# Fitting a minibinder to the helices of glutamate-5-semialdehyde dehydrogenase

How does a small protein cover a greasy surface that has charges around its edges? Burying hydrocarbon is favorable, but taking water away from a charged group is costly unless it finds a partner. A largely helical site on bacterial glutamate-5-semialdehyde dehydrogenase poses this problem.

The target sequence: MRLKKLAEQTSRDVAEVMAAPPTDAEAKKIVALIEHAIVKAVLETGRRHLDVAVACCSPDRDMAHKISEKLNQANAVLIANLSSLR

The starting binder, 94 residues long: SKLEEILEKLMEVSEEEADKVLEELEELFVKRVEEVAKKKGLSSHIVGILKGDFGAVAYLFKQLVSSLDEEERQAFVNMFRSMFNIVEEVENEN

Folding the sequences together gives this model.
Amino acid sequence: MRLKKLAEQTSRDVAEVMAAPPTDAEAKKIVALIEHAIVKAVLETGRRHLDVAVACCSPDRDMAHKISEKLNQANAVLIANLSSLR
Amino acid sequence: SKLEEILEKLMEVSEEEADKVLEELEELFVKRVEEVAKKKGLSSHIVGILKGDFGAVAYLFKQLVSSLDEEERQAFVNMFRSMFNIVEEVENEN
Repeated sequence: MRLKKLAEQTSRDVAEVMAAPPTDAEAKKIVALIEHAIVKAVLETGRRHLDVAVACCSPDRDMAHKISEKLNQANAVLIANLSSLR
Repeated sequence: SKLEEILEKLMEVSEEEADKVLEELEELFVKRVEEVAKKKGLSSHIVGILKGDFGAVAYLFKQLVSSLDEEERQAFVNMFRSMFNIVEEVENEN
């Protein structure tokens, strides 16, 4: 399932629990927020698993941490540039 | 360069062609990572970090490509370029 479609379905589910239905503008913002959260979760989950594995067992731990920091910084820039609220 | 040629393709690639262009880019990245790993004696853990993060970014590009505007596409291109630059920095470390 495309991330956009998942975010749209989730937004409709959110609307069903709201006291008043969102406006079209609000619904579009909700979809964008959900999409952004999914992107962030994908990137952060992969990073957490790798960071734990490297910190625990790598004989070249200092190089692994340097690479992980650089990747985390690059991921943060990507996430910031995909924000619908910009 | 071959990298910049592939990155220019990503700026304009259709949803239908995205897999092919991303496979070209991944092949180039993996080849470069493996060359640097052999030269610098990098463990399989470090190689795995680099390949895994590349895979995650490529997956997201593929999932979003039909909805990305020009600025967002450039952000993905810049991210891919940064990952290659990280590999080059590793090669140049003492």

All structures here, and every verdict on whether binding rises or falls, come from computation and have not been checked by experiment.

Initially, the binder's third and fourth helices supply most of the interface, covering the target's Val39, Leu50, Ile67, Leu71 and Leu78, among others. Each candidate is made from, and compared with, the baseline, meaning the best design so far. Residues belong to the binder unless identified as the target's.

## The nonpolar face and its rim

What happens with methionine in place of Glu15, asparagine in place of Ile49, arginine in place of Ser82 and alanine in place of Glu93? The candidate ranks worse. No reliable complex emerges, so only the old contacts offer clues: Ile49 rests on target Leu50, while Glu15 and Glu93 pair with target Arg2 and Lys66. A polar amide on leucine and the missing salt bridges could each contribute.

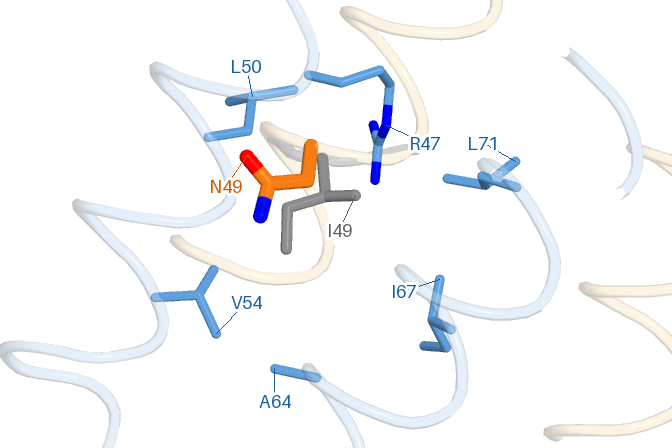
Asparagine in place of Ile49, overlaid on the earlier pose near target Leu50 and Ile67, with the old side chain gray, the new one orange and target residues blue. Here and below, any dashes link polar atoms that lie close in one sampled model; the text goes by what most predictions agree on, which may be fewer bonds.

How about tryptophan in place of Glu72 and valine in place of Glu93? This pair is predicted to diminish binding. Its placement is uncertain, leaving open whether tryptophan keeps the contact with target Leu82. Valine, being uncharged, cannot preserve the salt bridge to target Lys66.

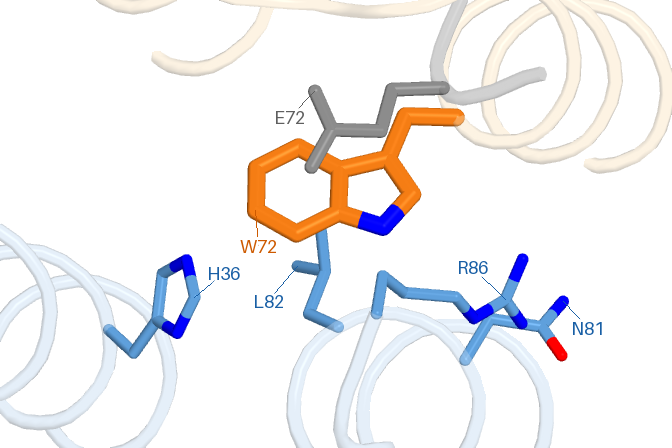
Tryptophan in place of Glu72, near target His36, Leu82 and Arg86.

What follows from phenylalanine in place of Gln63 and isoleucine in place of Ala75? The design ranks worse. The original residues lie against target Leu3 and Asn81, respectively. Bulkier hydrocarbon may fit poorly there, but no dependable structure is available to show it.

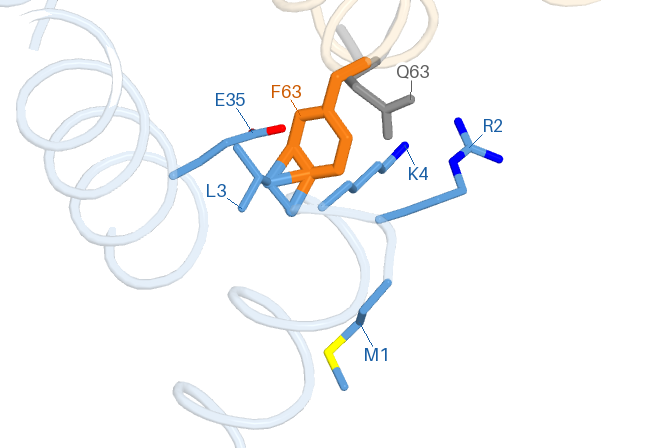
Phenylalanine in place of Gln63, beside target Arg2, Leu3 and Lys4.

And methionine in place of Ile49, with glutamate in place of Gln63? This candidate ranks better and becomes the baseline. Where isoleucine meets only target Leu50, the longer, flexible methionine also reaches target Ala64, Ile67, Ser68 and Leu71. Glu63 stays against target Leu3 and adds a hydrogen bond to its backbone. Either third-helix replacement could account for the gain.

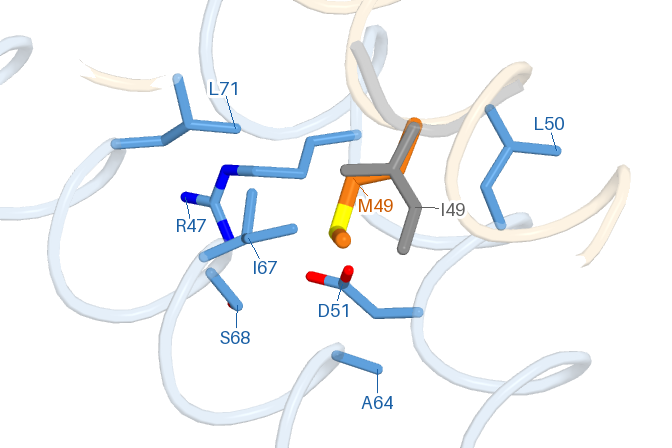
Methionine in place of Ile49, among target Leu50, Ala64, Ile67, Ser68 and Leu71.

Do methionine in place of Asp69 and aspartate in place of Glu93, both in loops, make a difference? The ranking is essentially level, and neither is kept. Position 69 goes from grazing target Arg86 to grazing target Leu85. Asp93 loses touch with target Met63 but retains the bridge to target Lys66, suggesting that charge matters more than length here.

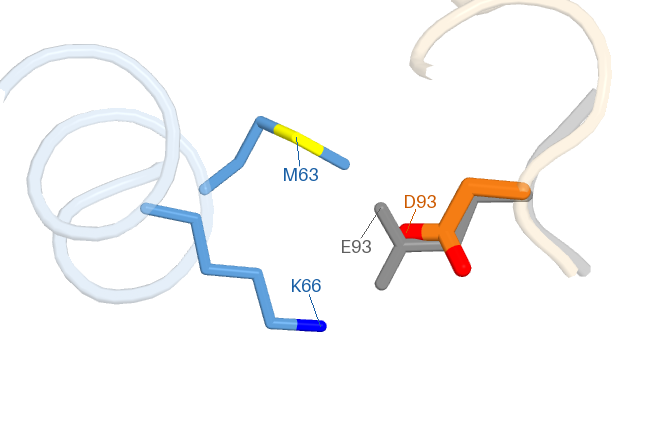
Aspartate in place of Glu93, with target Met63 and Lys66.

## Along the third helix and beyond

What comes of isoleucine in place of Gly48 and asparagine in place of Glu63? Predicted binding hardly moves, so the baseline stands. Gly48 only brushes target Leu50, and isoleucine finds no lasting partner. Asn63 still touches target Leu3 but lacks the hydrogen bond. New contacts elsewhere, including His45 against target Ser58, may compensate.

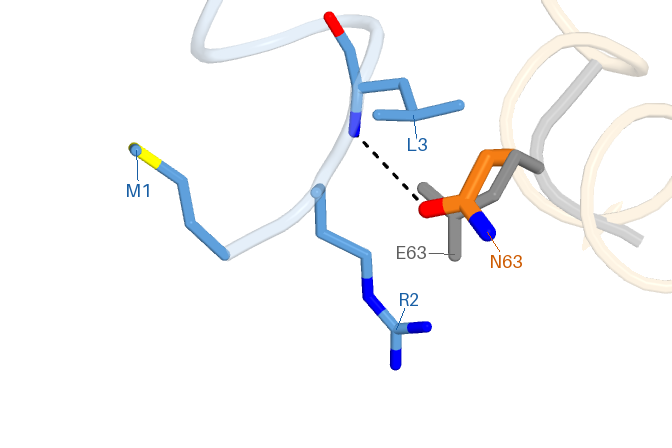
Asparagine in place of Glu63, beside target Met1, Arg2 and Leu3.

How does the binder fare with methionine in place of His45 and tyrosine in place of Leu50? It ranks far worse. In the baseline, His45 meets target Ala53 and Leu50 meets target Ile67. A large, hydroxyl-tipped ring might crowd the latter spot, though the candidate cannot be positioned reliably enough to tell.

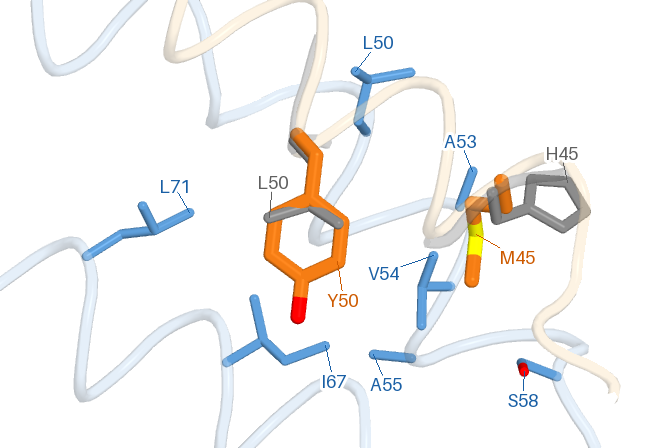
Methionine in place of His45 and tyrosine in place of Leu50, overlaid on the earlier pose near target Ala53, Ile67 and Leu71.

What if we put valine in place of Ile46, tyrosine in place of Gly52, aspartate in place of Ser66 and tryptophan in place of Glu72? Together they are predicted to boost binding, and all carry forward. Tyr52 covers target Gly46 and Leu50, plausibly filling space left between facing glycines. Asp66 forms a salt bridge with target Lys4 where serine had no steady partner, and Trp72 keeps target Leu82 while adding target Glu35. The smaller Val46 retains target Ala64 but releases target Asp60 and Met63. The same tryptophan appeared earlier in a losing pair, so its company evidently matters.

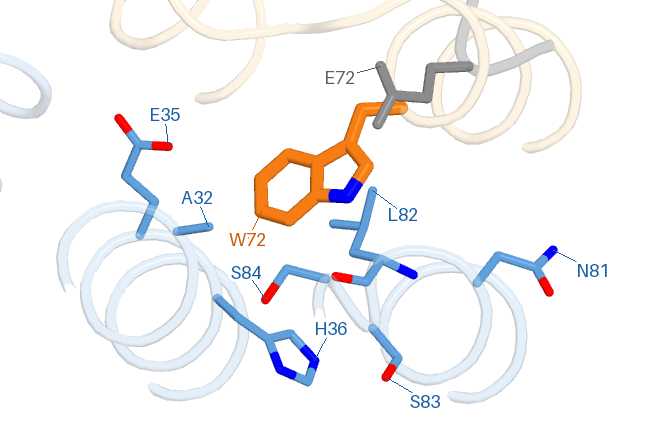
Tryptophan in place of Glu72, near target Glu35, His36 and Leu82.

Where do methionine in place of Ala18, asparagine in place of His45, serine in place of Asp53 and glutamine in place of Ala56 lead? To a design that ranks better and takes over as baseline. Asn45 trades packing against the target's Cys57 to Pro59 loop for a hydrogen bond to the backbone of target Ala53. Gln56 bonds to the backbone of target Val42, whereas alanine merely skimmed target Leu43, and Tyr52 gains a bond to target His49. Ser53 stays on target Leu71, perhaps sparing the cost of burying a charge. Position 18 remains out of contact.

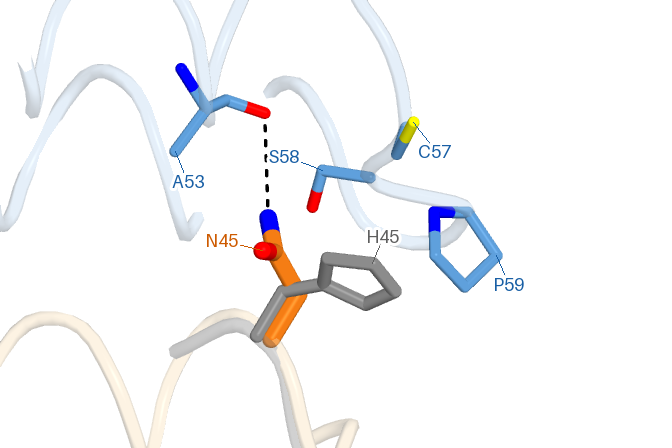
Asparagine in place of His45, beside target Ala53, Cys57, Ser58 and Pro59.

## Around the loop between the contact helices

What should we expect from aspartate in place of Glu15, threonine in place of Ser53, tyrosine in place of Leu64 and tyrosine in place of Asp69? They are predicted to diminish binding sharply. Tyr64 keeps target Leu3 and Glu35 and adds target Val39, Thr53 still meets target Leu71, and positions 15 and 69 have no steady partners before or after. These contacts do not explain the loss.

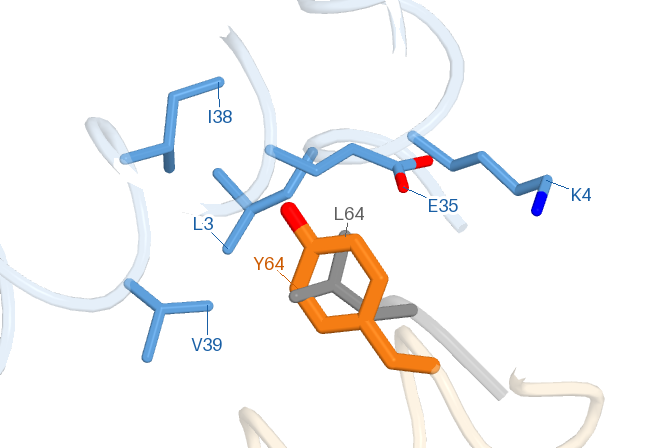
Tyrosine in place of Leu64, among target Leu3, Glu35 and Val39.

What about lysine in place of Val46 and aspartate in place of Val65? This candidate ranks far worse. Val46 sits against target Ala64, where a charge may be hard to bury. Val65 has no steady target contact, so aspartate might instead disturb the binder's own loop. Without a trustworthy pose, both ideas remain inferences.

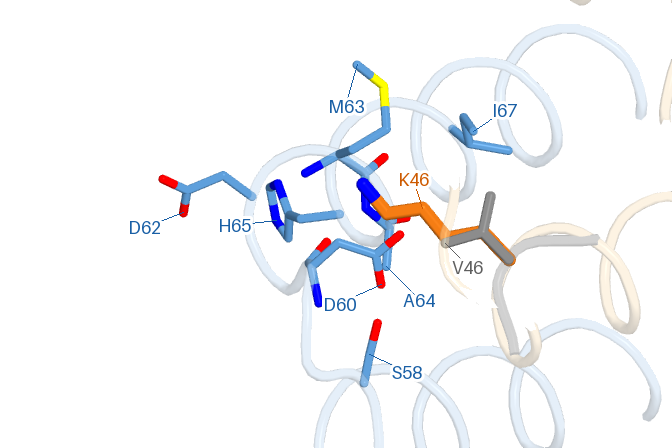
Lysine in place of Val46, overlaid on the earlier pose near target Asp60, Met63 and Ala64.

Does anything change with threonine in place of Val21 and glutamate in place of Ser67? Yes, the pair ranks better and joins the baseline. Neither new residue holds on to the target, and Ser67's packing on target Lys4 and hydrogen bond to target Glu35 disappear. Elsewhere, Asn45 gains a bond to target Ser58 and Ala75 meets target Leu82. The binder may settle differently, but the local contacts offer no clear reason.

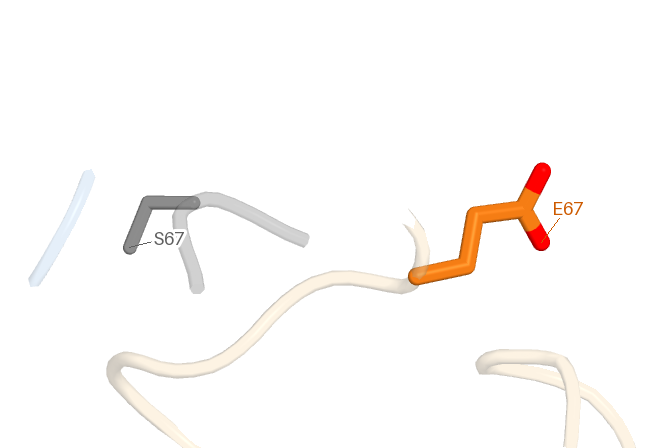
Glutamate in place of Ser67, with the old binder overlaid on the new pose and no target residue near enough to draw.

## Across both contact helices

How do glutamate in place of Leu50, methionine in place of Glu63, asparagine in place of Asp69 and histidine in place of Phe76 perform? The combination ranks far worse. No credible complex results, but the baseline shows what is at stake: Leu50 covers target Ile67 and Leu71, and Phe76 covers target Leu78 and Leu82. Polar replacements probably suit these patches poorly. Asp69's salt bridge to target Arg86 is also forfeited, and methionine cannot mimic Glu63's side-chain bond to target Leu3.

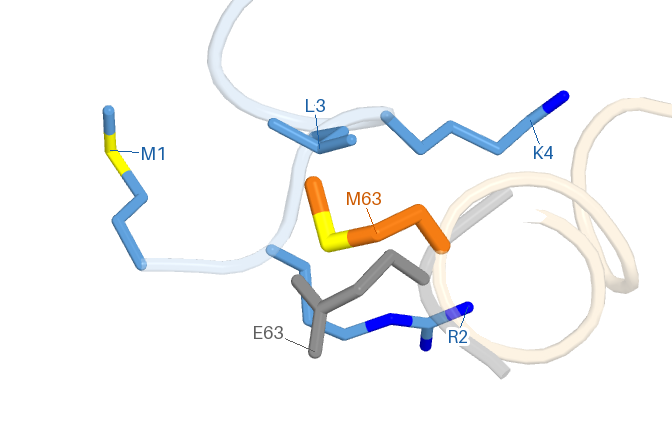
Methionine in place of Glu63, overlaid on the earlier pose beside target Arg2, Leu3 and Lys4.

What is the effect of methionine in place of Leu60, serine in place of Asp66, aspartate in place of Ala75 and lysine in place of Glu89? They are predicted to diminish binding greatly. With the new arrangement unresolved, the likely causes are a charge beside target Leu82, where Ala75 sits, repulsion from Glu89's former partner, target Lys70, and disruption of Leu60's fit against target Val39, Val42 and Leu43. Asp66 by now only grazes target Lys4.

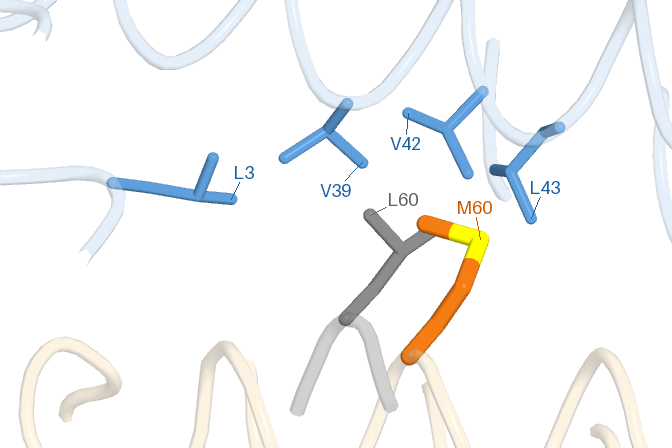
Methionine in place of Leu60, near target Val39, Val42 and Leu43.

Suppose we restore histidine in place of Asn45 and isoleucine in place of Val46, adding methionine in place of Glu63 and alanine in place of Glu93? The result ranks far worse. His45 touches target Cys57 but lacks the hydrogen bonds to target Ala53 and Ser58. Met63 rests on target Leu3 without bonding to the backbone there, and Ala93 abandons target Lys66. Ile46 spreads onto target Asp60, Met63 and Ile67, yet this extra packing apparently cannot repay the lost polar interactions.

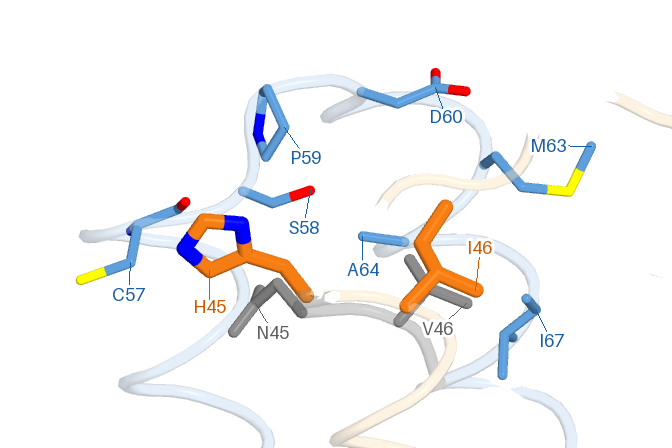
Histidine in place of Asn45 and isoleucine in place of Val46, near target Cys57, Ser58, Met63 and Ala64.

And glutamate in place of Lys2, isoleucine in place of Met49, arginine in place of Trp72 and glutamine in place of Met79? This set is predicted to diminish binding steeply. Ile49 keeps target Leu50 and Ala53 but no longer reaches target Val54, Ala64 or Ser68. Arg72 bonds to the backbone of target Leu82 while surrendering the ring's contacts with target Glu35, His36 and Arg86. Gln79 bonds to target Asn75, and position 2 stays clear of the target. The reduced packing seems to outweigh the new bonds.

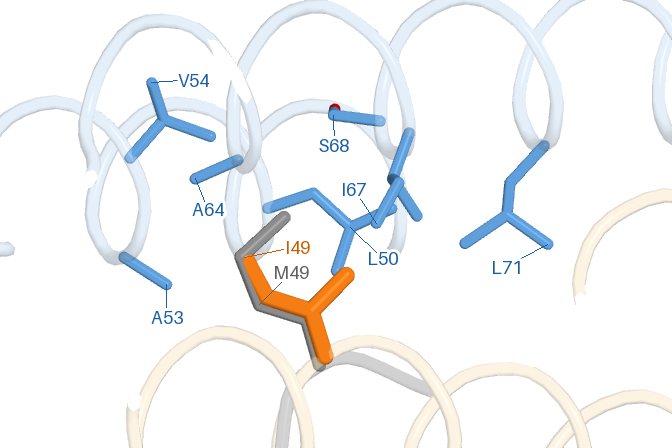
Isoleucine in place of Met49, among target Leu50, Ala53, Val54, Ala64 and Ser68.

What of methionine in place of Leu50, leucine in place of Ala75, aspartate in place of Phe76 and asparagine in place of Glu93? The candidate ranks far worse, and its pose is uncertain. Putting a carboxylate where phenylalanine covers target Leu78 and Leu82 is a plausible cause. However, the packing against target Ile67 and Leu71 may also change, leucine may crowd target Leu82, and asparagine cannot form the salt bridge to target Lys66.

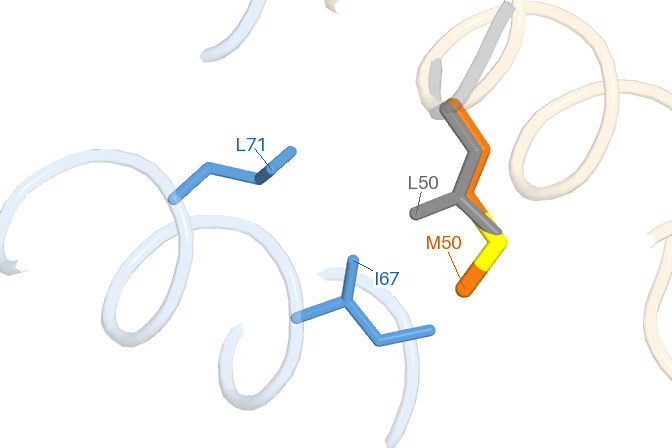
Methionine in place of Leu50, overlaid on the earlier pose beside target Ile67 and Leu71.

## The whole interface

The best design is the baseline that gained Thr21 and Glu67, and it ranks far better than the start. It also carries Met18, Asn45, Val46, Met49, Tyr52, Ser53, Gln56, Glu63, Asp66 and Trp72.

Its sequence: SKLEEILEKLMEVSEEEMDKTLEELEELFVKRVEEVAKKKGLSSNVVGMLKYSFGQVAYLFKELVDELDEEWRQAFVNMFRSMFNIVEEVENEN

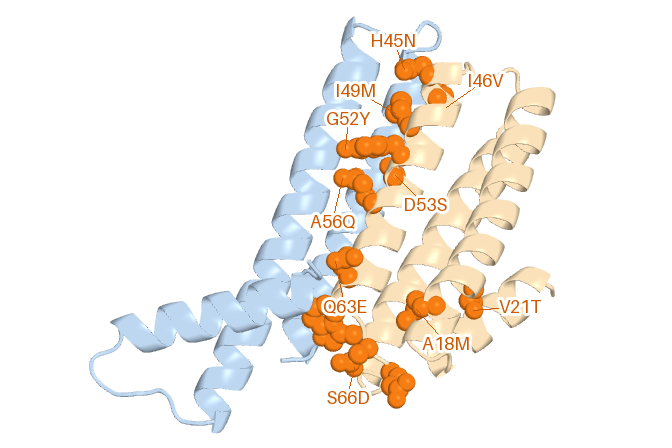
The final complex, with the target pale blue, the binder pale orange and side chains that differ from the start as orange spheres.

So what does this target want? Because replacements come in groups, individual preferences are inferred. The predictions favor a nonpolar center: flexible methionine at binder position 49, leucines at 50 and 60, phenylalanine at 76 and methionine at 79. Broad aromatic rings extend the coverage, with Tyr52 over target Gly46 and Trp72 between target His36 and Leu82.

Around that center, they favor hydrogen bonds to the target's backbone from Asn45, Gln56 and Glu63, a small neutral residue at 53, and acids at 69, 89 and 93 facing target Arg86, Lys70 and Lys66. They disfavor candidates that put charges at 46, 50, 75 or 76, remove the acid at 89 or 93, or exchange the polar side chain at 63 for a greasy one.